# Fitting an antibody to the F17 to T28 face of a PqqD family protein

## The target surface and the opening contacts

The target is the HPr-rel-A system PqqD family protein from Ignavibacteria. The antibody covers a patch built from strand residues F17, F19 and E25 to L29, the nearby loop residues E14 and S15, and one face of a helix carrying D70, F71, Q74, L75 and Y78. Greasy aromatic side chains sit beside threonines, serines and a few acids, so the surface offers both hydrophobic and polar footholds.

Target sequence: MVNFIIPENIAISESGFLFLAGTGETFTLNQIGKEIFNLIRSKSSEEEIINSIVNDYDIDKATAHKDFADFISQLKHYSILKEA

The binder is an antibody Fv with a heavy and a light chain, each numbered sequentially from its first residue.

Starting design: VH: QVQLVQSGAEVKKPGSSVKVSCKASGGNFGLFTISWVRQAPGQGLEWMGWIYPLDGITNYAQKFQGRVIITADESSNTAYMELNSLKSEDTAVYYCAKVLQLKLSSGIIVNYEIPDIWGQGTMVTVSS VL: DIVLTQTPLSLPVSLGDQASISCRSSQSLLDSHGDNQLHWYLQKPGQSPKLLIYKASNRASGVPDRFSGSGSGTDFTLKISRVEAEDLGVYFCSQSLSASSITFGAGTKLELK

Backbone model:
């Protein structure tokens, strides 16, 4: 089971805006992305996150897994999160 | 298409302030990062700072820190740049620009700090 | 600040010529994600700058394929395969390695002989 860590120096604003001082890149997360980010930061398991998405957005579990995987892959690419 | 329209030319005395407006049409203004760049006559381009209008988050070039104030009014889709304590070397054309954005498959919007769509520029003349 | 040095400062051409403009950075512009944070602009007389190339080699929307960018690290090149009248003006390189320290080259004027 892979755990994800968001480095302590990564902060996200109320609107989902995040600034990487090292690269100068900025990102805006949509509402579902903000929820996933905050759940990861609060150390929720992948299963808990998937269940939250299914419940909050009324989508099937397979779709939720795909969206989560895409989101994680993109955050890893930009070093916004890493595997523990 | 996003368009940026700036306020008209201004003539100012040394020691005064100027506030240039930049009105956006098209797109979602709250999600634009707006950058400000100036160009003195016959000179190159000089970056001043940027703002993310939805949260009002700003970042200023060190040279202008303490003299520049960048703000935004989401209700009017307008960004502002105010430069205080004007000097003759502040005579320039002042541009606003929307930075380049890419939307990822996850719905994440990446803002590259790369001015993409520029306003027409505002000439500010500081004469002693 | 990162200094960008453009050569030549003036490039006289005939229409249809190939043109090549160089930008050298005082330090590497390769970021931790493998992207070169070097960009190219054209400013025609009396107009705002127009983004041509971002991250060394990517053409911006609406930019003709006669424009190409190349290079990595500290040395970058903009090429125009066949110069047209609308391409005349001043070309600037720009770097955005840090969002708090964005700088521009002094420009290369592309003009008719």
């Amino acid at each position: 089971m892979v755990n994800f860590i968001i480095p302590e120096n990564i902060a996200i604003s109320e609107s989902g805006f995040l600034f990487l001082a090292g690269t100068g890149e900025t990102f805006t997360l949509n509402q579902i992305g903000k929820e996933i980010f905050n759940l990861i930061r609060s150390k929720s398991s992948e299963e808990e996150i998937i269940n939250s998405i299914v419940n909050d957005y009324d989508i099937d579990k397979a779709t939720a897994h795909k969206d989560f995987a895409d989101f994680i892959s993109q955050l890893k690419h930009y070093s916004i999160l890493k595997e523990a | 298409q996003v368009q940026l329209v700036q306020s008209g030319a201004e003539v100012k005395k040394p020691g005064s302030s100027v506030k240039v407006s930049c009105k956006a049409s098209g797109g979602n203004f709250g999600l634009f990062t707006i950058s400000w760049v100036r160009q003195a006559p016959g000179q190159g381009l000089e970056w001043m700072g940027w703002i993310y209008p939805l949260d009002g988050i700003t970042n200023y070039a060190q040279k202008f820190q303490g003299r520049v104030i960048i703000t935004a009014d989401e209700s009017s889709n307008t960004a502002y740049m105010e430069l205080n304590s004007l000097k003759s070397e502040d005579t320039a054309v002042y541009y606003c620009a929307k930075v380049l954005q890419l939307k990822l498959s996850s719905g994440i919007i990446v803002n590259y700090e790369i001015p993409d769509i520029w306003g027409q520029g505002t000439m500010v003349t500081v004469s002693s | 600040d990162i200094v960008l040095t453009q050569t030549p400062l003036s490039l006289p051409v005939s229409l249809g010529d190939q043109a090549s403009i160089s930008c050298r950075s005082s330090q590497s512009l390769l970021d931790s994600h493998g992207d070169n944070q070097l960009h190219w602009y054209l400013q025609k007389p009396g107009q705002s700058p127009k983004l041509l190339i971002y991250k060394a080699s990517n053409r911006a929307s609406g930019v003709p394929d006669r424009f190409s960018g190349s290079g990595s690290g500290t040395d970058f090149t903009l090429k125009i395969s066949r110069v047209e009248a609308e391409d005349l003006g001043v070309y600037f390189c720009s770097q955005s390695l840090s969002a708090s320290s964005i700088t521009f080259g002094a420009g290369t004027k592309l003009e008719l002989k």

In this design, heavy CDR-H2 lay over F17 and S15, while heavy CDR-H3 ran along the target strand, pairing backbone to backbone with T26 and T28 and reaching the helix. The light chain sat near E25 and Y78. All of this, the structures and the outcomes alike, was calculated; nothing was tested in the laboratory.

## Heavy CDR-H2 at S13 and S15, light CDR-L1 at E25

Trial 1 made the edit D to T at heavy position 55, in CDR-H2. It was a poorer predicted binder than the starting design, which therefore stayed the best design so far. Heavy D55 had hydrogen-bonded to target S13 and S15. The variant's pose was not predicted with confidence, so its new contacts can't be described. A likely reason for the loss is that threonine is shorter and lacks the negative charge that suits a pair of hydroxyl groups.

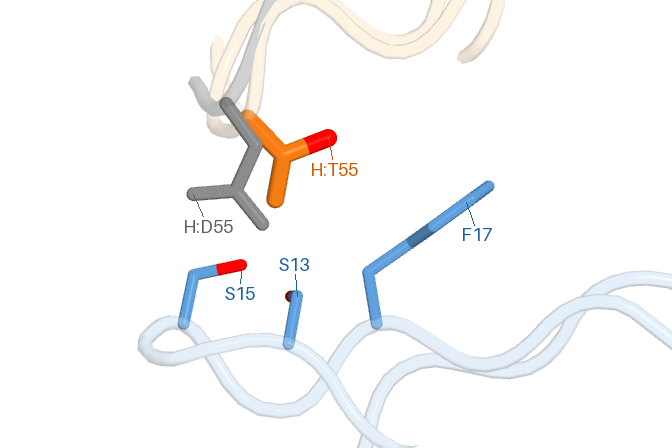
Heavy D to T at position 55, with the variant laid onto the earlier design's pose, the old side chain in gray, the new one in orange and target residues S13, S15 and F17 in blue. Here and below, any dashes link polar atoms that lie close in one sampled model; the discussion ignores those that don't recur across predictions.

Trial 2 made the edit D to L at light position 31, in CDR-L1. The variant came out ahead in the prediction and became the best design so far. Light D31 had sat close to target E25, another acid; L31 made only slight contact with it. Relief from the repulsion between two negative charges probably explains the gain. Contacts also shifted nearby: heavy Y112 now rested against E25, heavy E113 paired through its backbone with G24, and light H33 reached H77, while heavy N111 lost one of its backbone hydrogen bonds to T26.

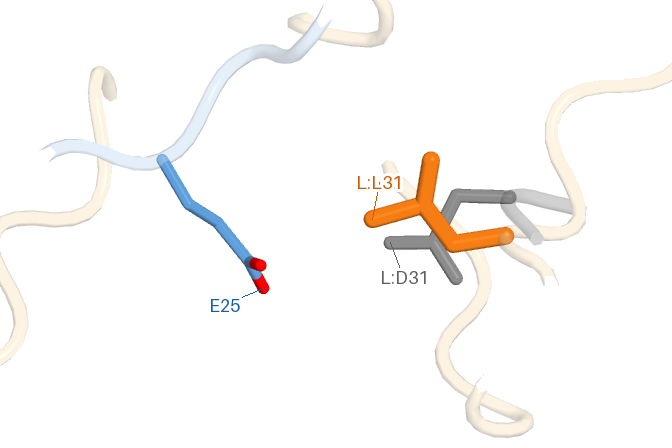
Light D to L at position 31, shown with target residue E25.

## Heavy CDR-H1 above F17

Trial 3 made the edit T to I at heavy position 33, in CDR-H1. It was predicted to strengthen binding by a large margin, and it was carried forward. Heavy T33 had only grazed target F17, whereas I33 lay firmly against it. Isoleucine is larger and more hydrophobic than threonine, which plausibly suits an exposed aromatic ring. Heavy Y52 also gained a hydrogen bond to S15, though the recent contacts of heavy Y112 with E25 and of heavy E113 with G24 disappeared.

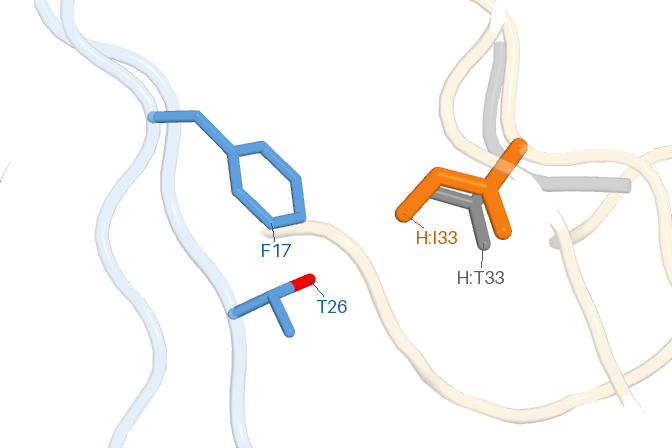
Heavy T to I at position 33, shown with target residues F17 and T26.

Trial 4 made the edit F to M at heavy position 32, next door in CDR-H1. The predicted effect was neutral, and the best design so far was kept. Neither F32 nor M32 had a lasting contact with the target. One hydrophobic side chain replaced another away from the interface, so little change is unsurprising.

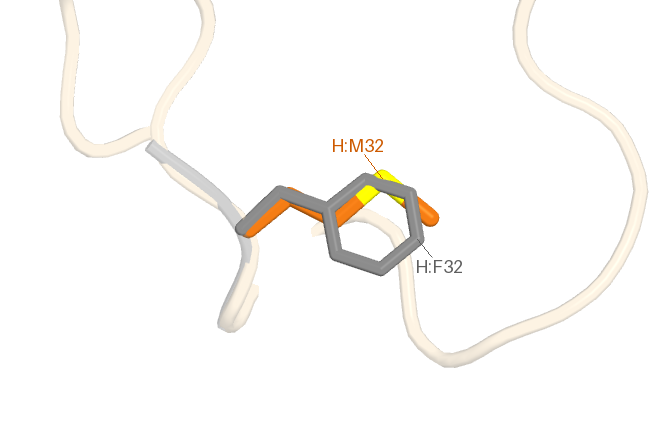
Heavy F to M at position 32, with no target residue close enough to be drawn.

## Heavy CDR-H3 along the T26 to T28 strand

Trial 5 made the edit E to I at heavy position 113, late in CDR-H3. Its predicted effect was close to nil, and it was not adopted. Heavy E113 had touched target G24 and T26 only lightly; I113 settled against T26 more fully. Light H33 lost its contact with H77 at the same time, which may have offset the gain, though the contacts do not settle the matter.

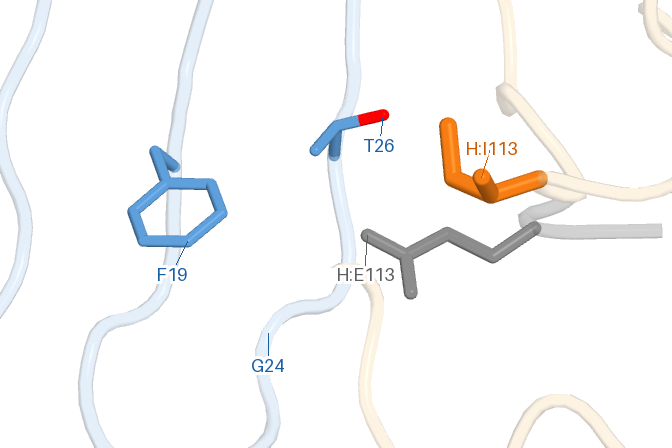
Heavy E to I at position 113, shown with target residues F19, G24 and T26.

Trial 6 made the edit N to D at heavy position 111, in the same loop. It was predicted to be strongly deleterious, and the best design so far stood. Heavy N111 had paired through its backbone with target T26 while its side chain hydrogen-bonded to T26 and T28. D111 kept the pairing and the bond to T26 but lost the one to T28. Aspartate is almost the same size as asparagine, so the added negative charge is the likelier culprit. Elsewhere, heavy Y52 lost its bond to S15, even as heavy I33 gained contact with T26 and the side chain of light Q37 bonded to the backbone of T23.

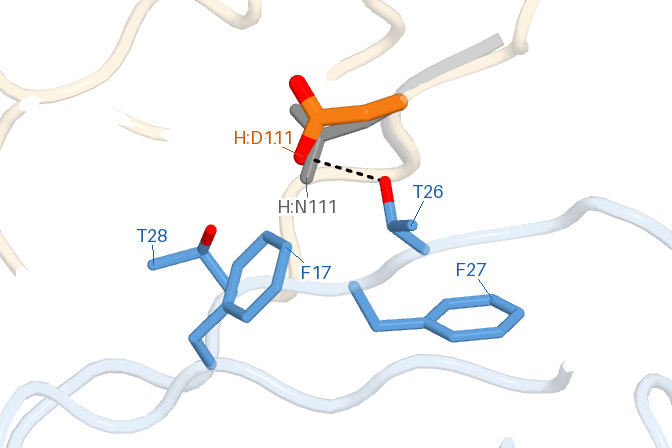
Heavy N to D at position 111, shown with target residues F17, T26, F27 and T28.

Trial 7 made the edit I to N at heavy position 109, two residues earlier. The variant was a poorer predicted binder and was set aside. The backbone pairing between heavy 109 and target T28 survived, so the damage lay elsewhere. Heavy S105 gave up its hydrogen bonds to D70 and Q74, keeping only a looser contact with D70, and heavy Y52 lost its bond to S15. New contacts from heavy L104 to F27 and from heavy G107 to N30 did not make up for this. Swapping a hydrophobic side chain for a polar one may have unsettled the loop.

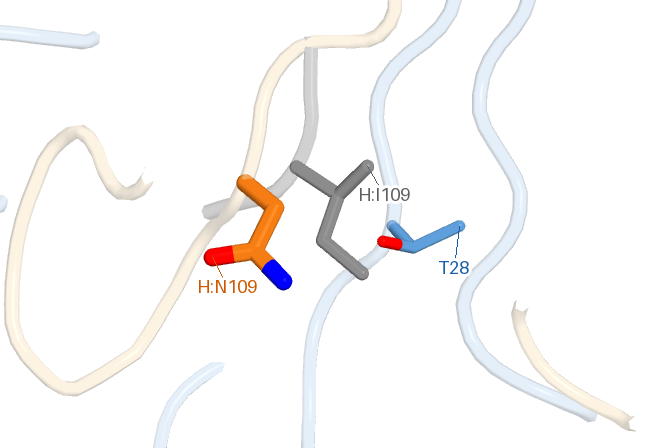
Heavy I to N at position 109, shown with target residue T28.

Trial 8 made the edit I to M at the same heavy position, 109. It was predicted to be neutral, and the best design so far went on unchanged. The backbone pairing with target T28 again held, and the M109 side chain also lay against T28, which I109 had not clearly done. Methionine keeps the hydrophobic character that asparagine lacked, which probably explains why this swap was tolerated.

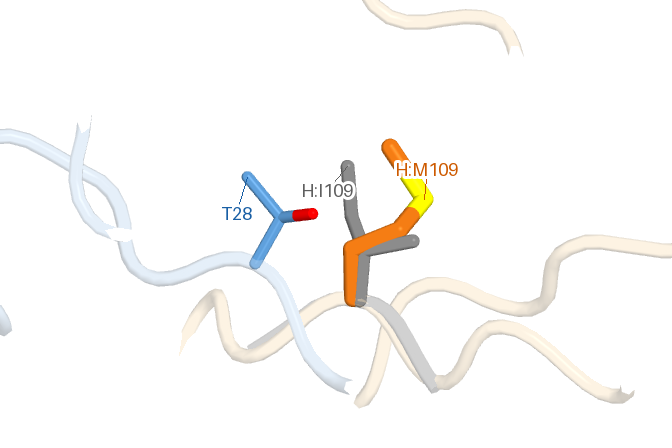
Heavy I to M at position 109, shown with target residue T28.

## The light chain beside E25 and G24

Trial 9 made the edit S to A at light position 32, in CDR-L1. Predicted binding stayed about the same, and the edit was not kept. Light S32 had made only a faint contact with target S79, and A32 made none that lasted. With so little at stake, removing a hydroxyl group seems to have cost nothing.

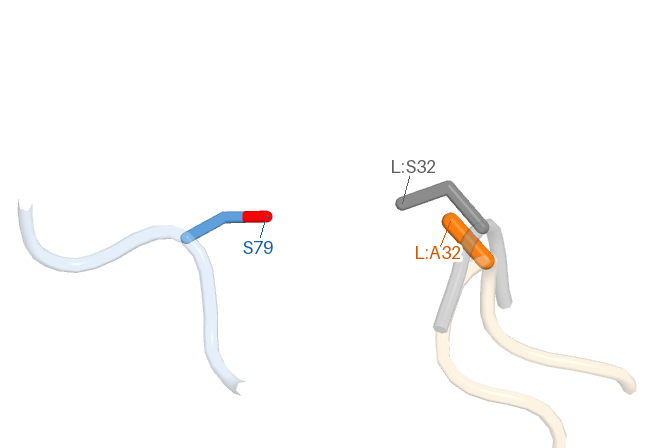
Light S to A at position 32, shown with target residue S79.

Trial 10 made the edit L to I at light position 31. It came out level in the prediction, and L31 was retained. The leucine had leaned on target E25, while I31 turned to T23. Heavy Y112 and heavy E113 regained their contacts with E25 and G24, and the side chain of light Q37 bonded to the backbone of T23. Both residues are uncharged and hydrophobic, and that shared trait may matter more here than the exact shape.

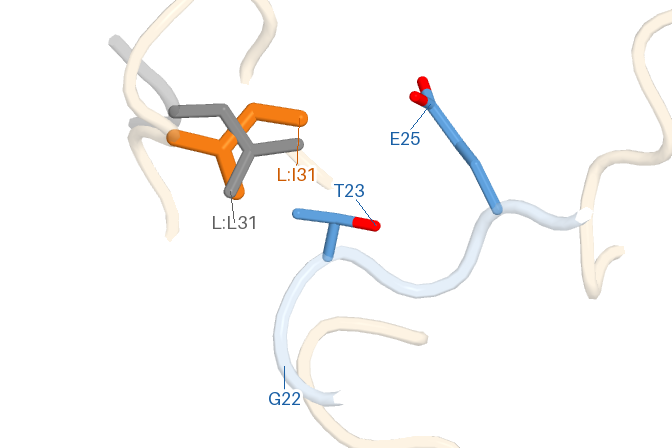
Light L to I at position 31, shown with target residues G22, T23 and E25.

Trial 11 made the edit A to S at light position 99, in CDR-L3. The predicted effect was again neutral, and the best design so far was unchanged. Light A99 had brushed target F19, T23 and G24; S99 brushed F19 and G24. Serine is only slightly larger than alanine, and its hydroxyl group found no clear partner.

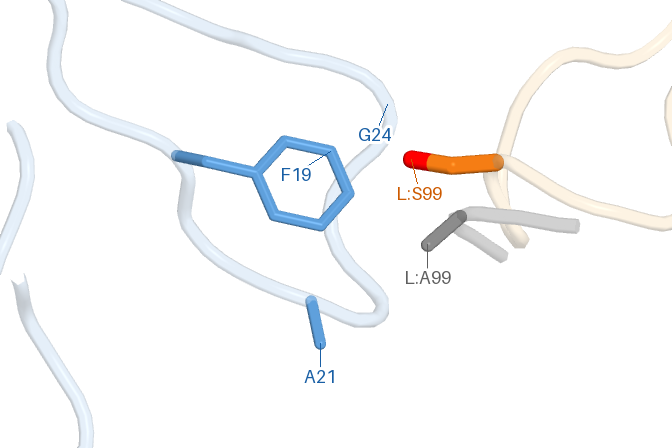
Light A to S at position 99, shown with target residues F19, A21 and G24.

## Heavy CDR-H3 at the helix, and CDR-H2 again

Trial 12 made the edit S to N at heavy position 105, where CDR-H3 meets the target helix. It was predicted to weaken binding and was dropped. Heavy S105 had hydrogen-bonded to target D70 and Q74, but N105 kept only a light touch on Q74. Asparagine can form hydrogen bonds too, so its greater bulk is the likelier problem.

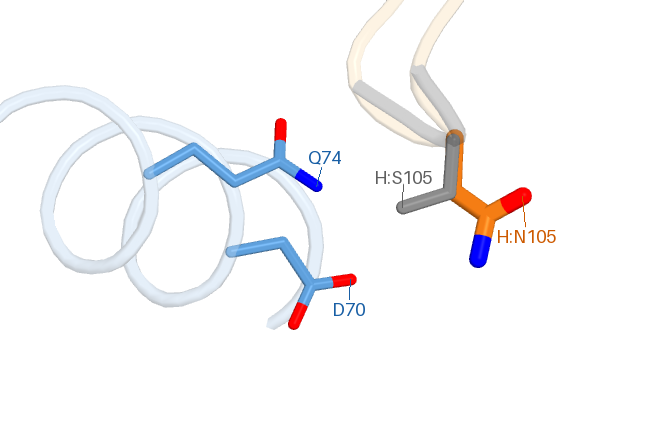
Heavy S to N at position 105, shown with target residues D70 and Q74.

Trial 13 made the edit D to P at heavy position 55, back in CDR-H2. It came out far behind in the prediction, leaving the best design so far in place. The hydrogen bonds from heavy D55 to target S13 and S15 vanished, and P55 held no steady contact. Its neighbors suffered as well: heavy W50 came away from F17, and heavy Y52 and L54 both lost S15. A new salt bridge from light K55 to E25 did not compensate. Proline's side chain cannot hydrogen-bond, which fits the loss.

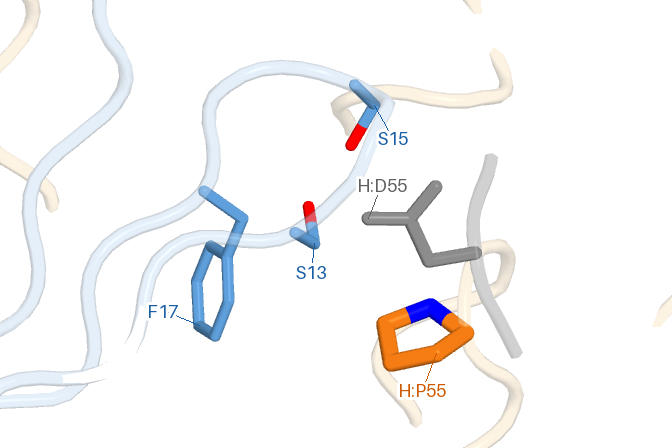
Heavy D to P at position 55, shown with target residues S13, S15 and F17.

## Light CDR-L1 and heavy position 111

Trial 14 made the edit L to V at light position 31. The variant was predicted to bind about as well as its parent, and it was not carried forward. V31 lost the leucine's contact with target E25 and only skimmed T23, while heavy Y112 and light Q37 picked up contacts with E25. Valine is smaller but still uncharged and hydrophobic, which is probably enough at this position.

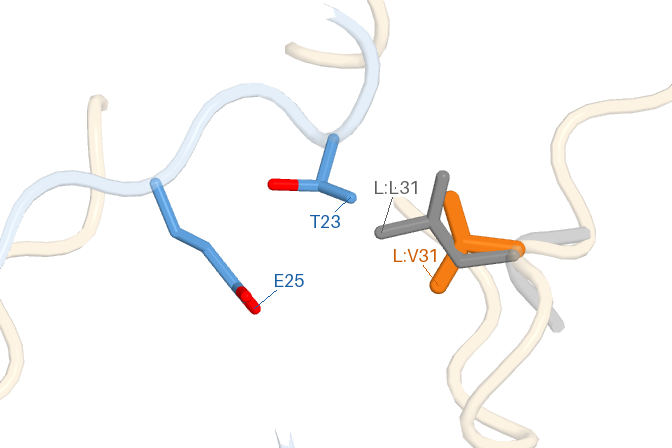
Light L to V at position 31, shown with target residues T23 and E25.

Trial 15 made the edit N to E at heavy position 111. The predicted effect was strongly negative, and N111 was kept. The backbone of E111 still bonded to target T26, but the side-chain hydrogen bonds to T26 and T28 were gone, as was the close packing against T26. Glutamate is both longer than asparagine and negatively charged, and either trait could be to blame.

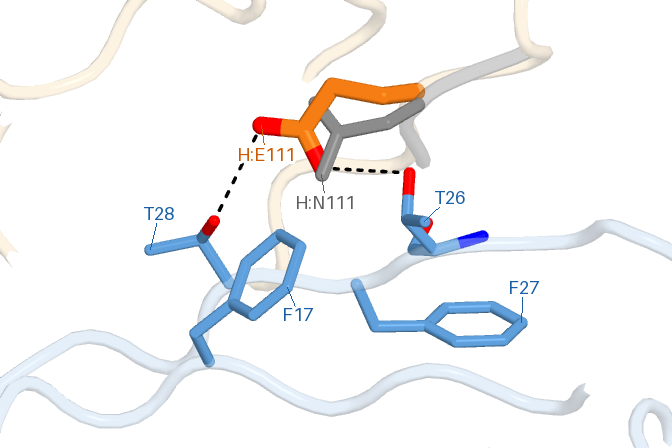
Heavy N to E at position 111, shown with target residues F17, T26, F27 and T28.

Trial 16 made the edit Q to R at light position 37, in CDR-L1. It was a better predicted binder and became the new best design. Light Q37 had no steady contact with the target, whereas R37 formed a salt bridge with E25. The attraction of opposite charges is the simplest explanation. Heavy E113 also took up a hydrogen bond and closer contact with T26, and heavy I109 now lay against T28.

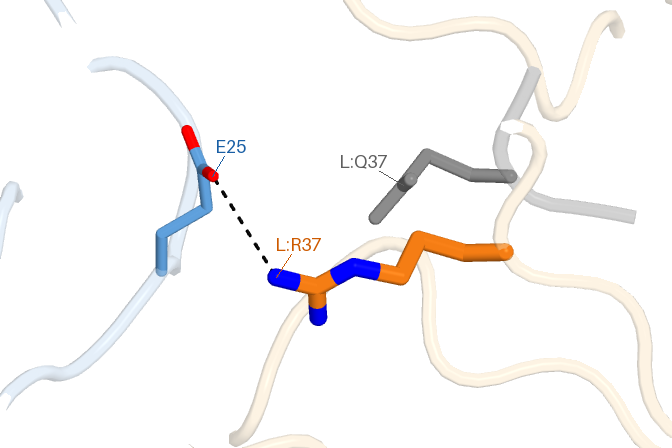
Light Q to R at position 37, shown with target residue E25.

The overall best design carries three changes from the start: light D31L, heavy T33I and light Q37R. Together they are predicted to bind far better than the starting sequence.

Best design: VH: QVQLVQSGAEVKKPGSSVKVSCKASGGNFGLFIISWVRQAPGQGLEWMGWIYPLDGITNYAQKFQGRVIITADESSNTAYMELNSLKSEDTAVYYCAKVLQLKLSSGIIVNYEIPDIWGQGTMVTVSS VL: DIVLTQTPLSLPVSLGDQASISCRSSQSLLLSHGDNRLHWYLQKPGQSPKLLIYKASNRASGVPDRFSGSGSGTDFTLKISRVEAEDLGVYFCSQSLSASSITFGAGTKLELK

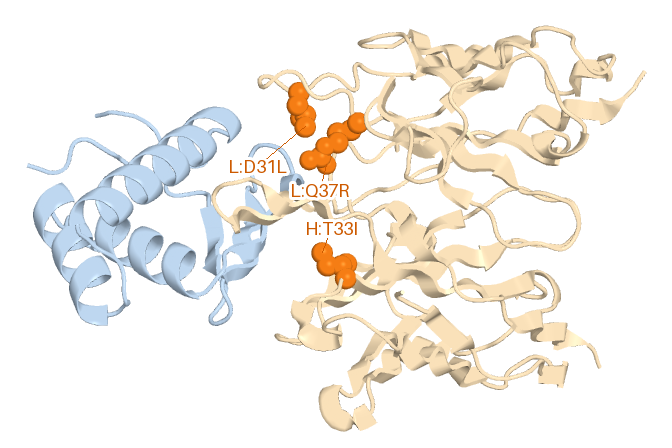
The whole final complex, with the target in pale blue, the binder in pale orange and the side chains that differ from the start as orange spheres.

## What this target wants from a binder

The predictions favor a hydrophobic side chain over F17. Isoleucine at heavy position 33 gave the largest gain, alongside the existing contacts from heavy W50, Y52 and I57. Nearby, they favor aspartate at heavy 55, facing S13 and S15; threonine and proline both fared worse.

Along the strand, heavy 111 favors asparagine, which can bond to T26 and T28. Both acids tried there were strongly unfavorable. Heavy 109 favors a hydrophobic residue: isoleucine and methionine scored alike, and asparagine did worse. Against the helix, heavy 105 favors small, polar serine, though asparagine was the only alternative tried.

Around E25, the predictions favor removing negative charge and adding positive charge. At light 31, leucine, isoleucine and valine were about equal, and leucine improved on aspartate. At light 37, arginine improved on glutamine; lysine was not tried. That does not rule out every acid in the area, since heavy E113 was tolerated beside T26.

Heavy 32 and 113 and light 32 and 99 look permissive, at least to the single swap tried at each. The main things to avoid are an acid at light 31 or heavy 111, and the loss of the polar contacts made by heavy D55 and S105.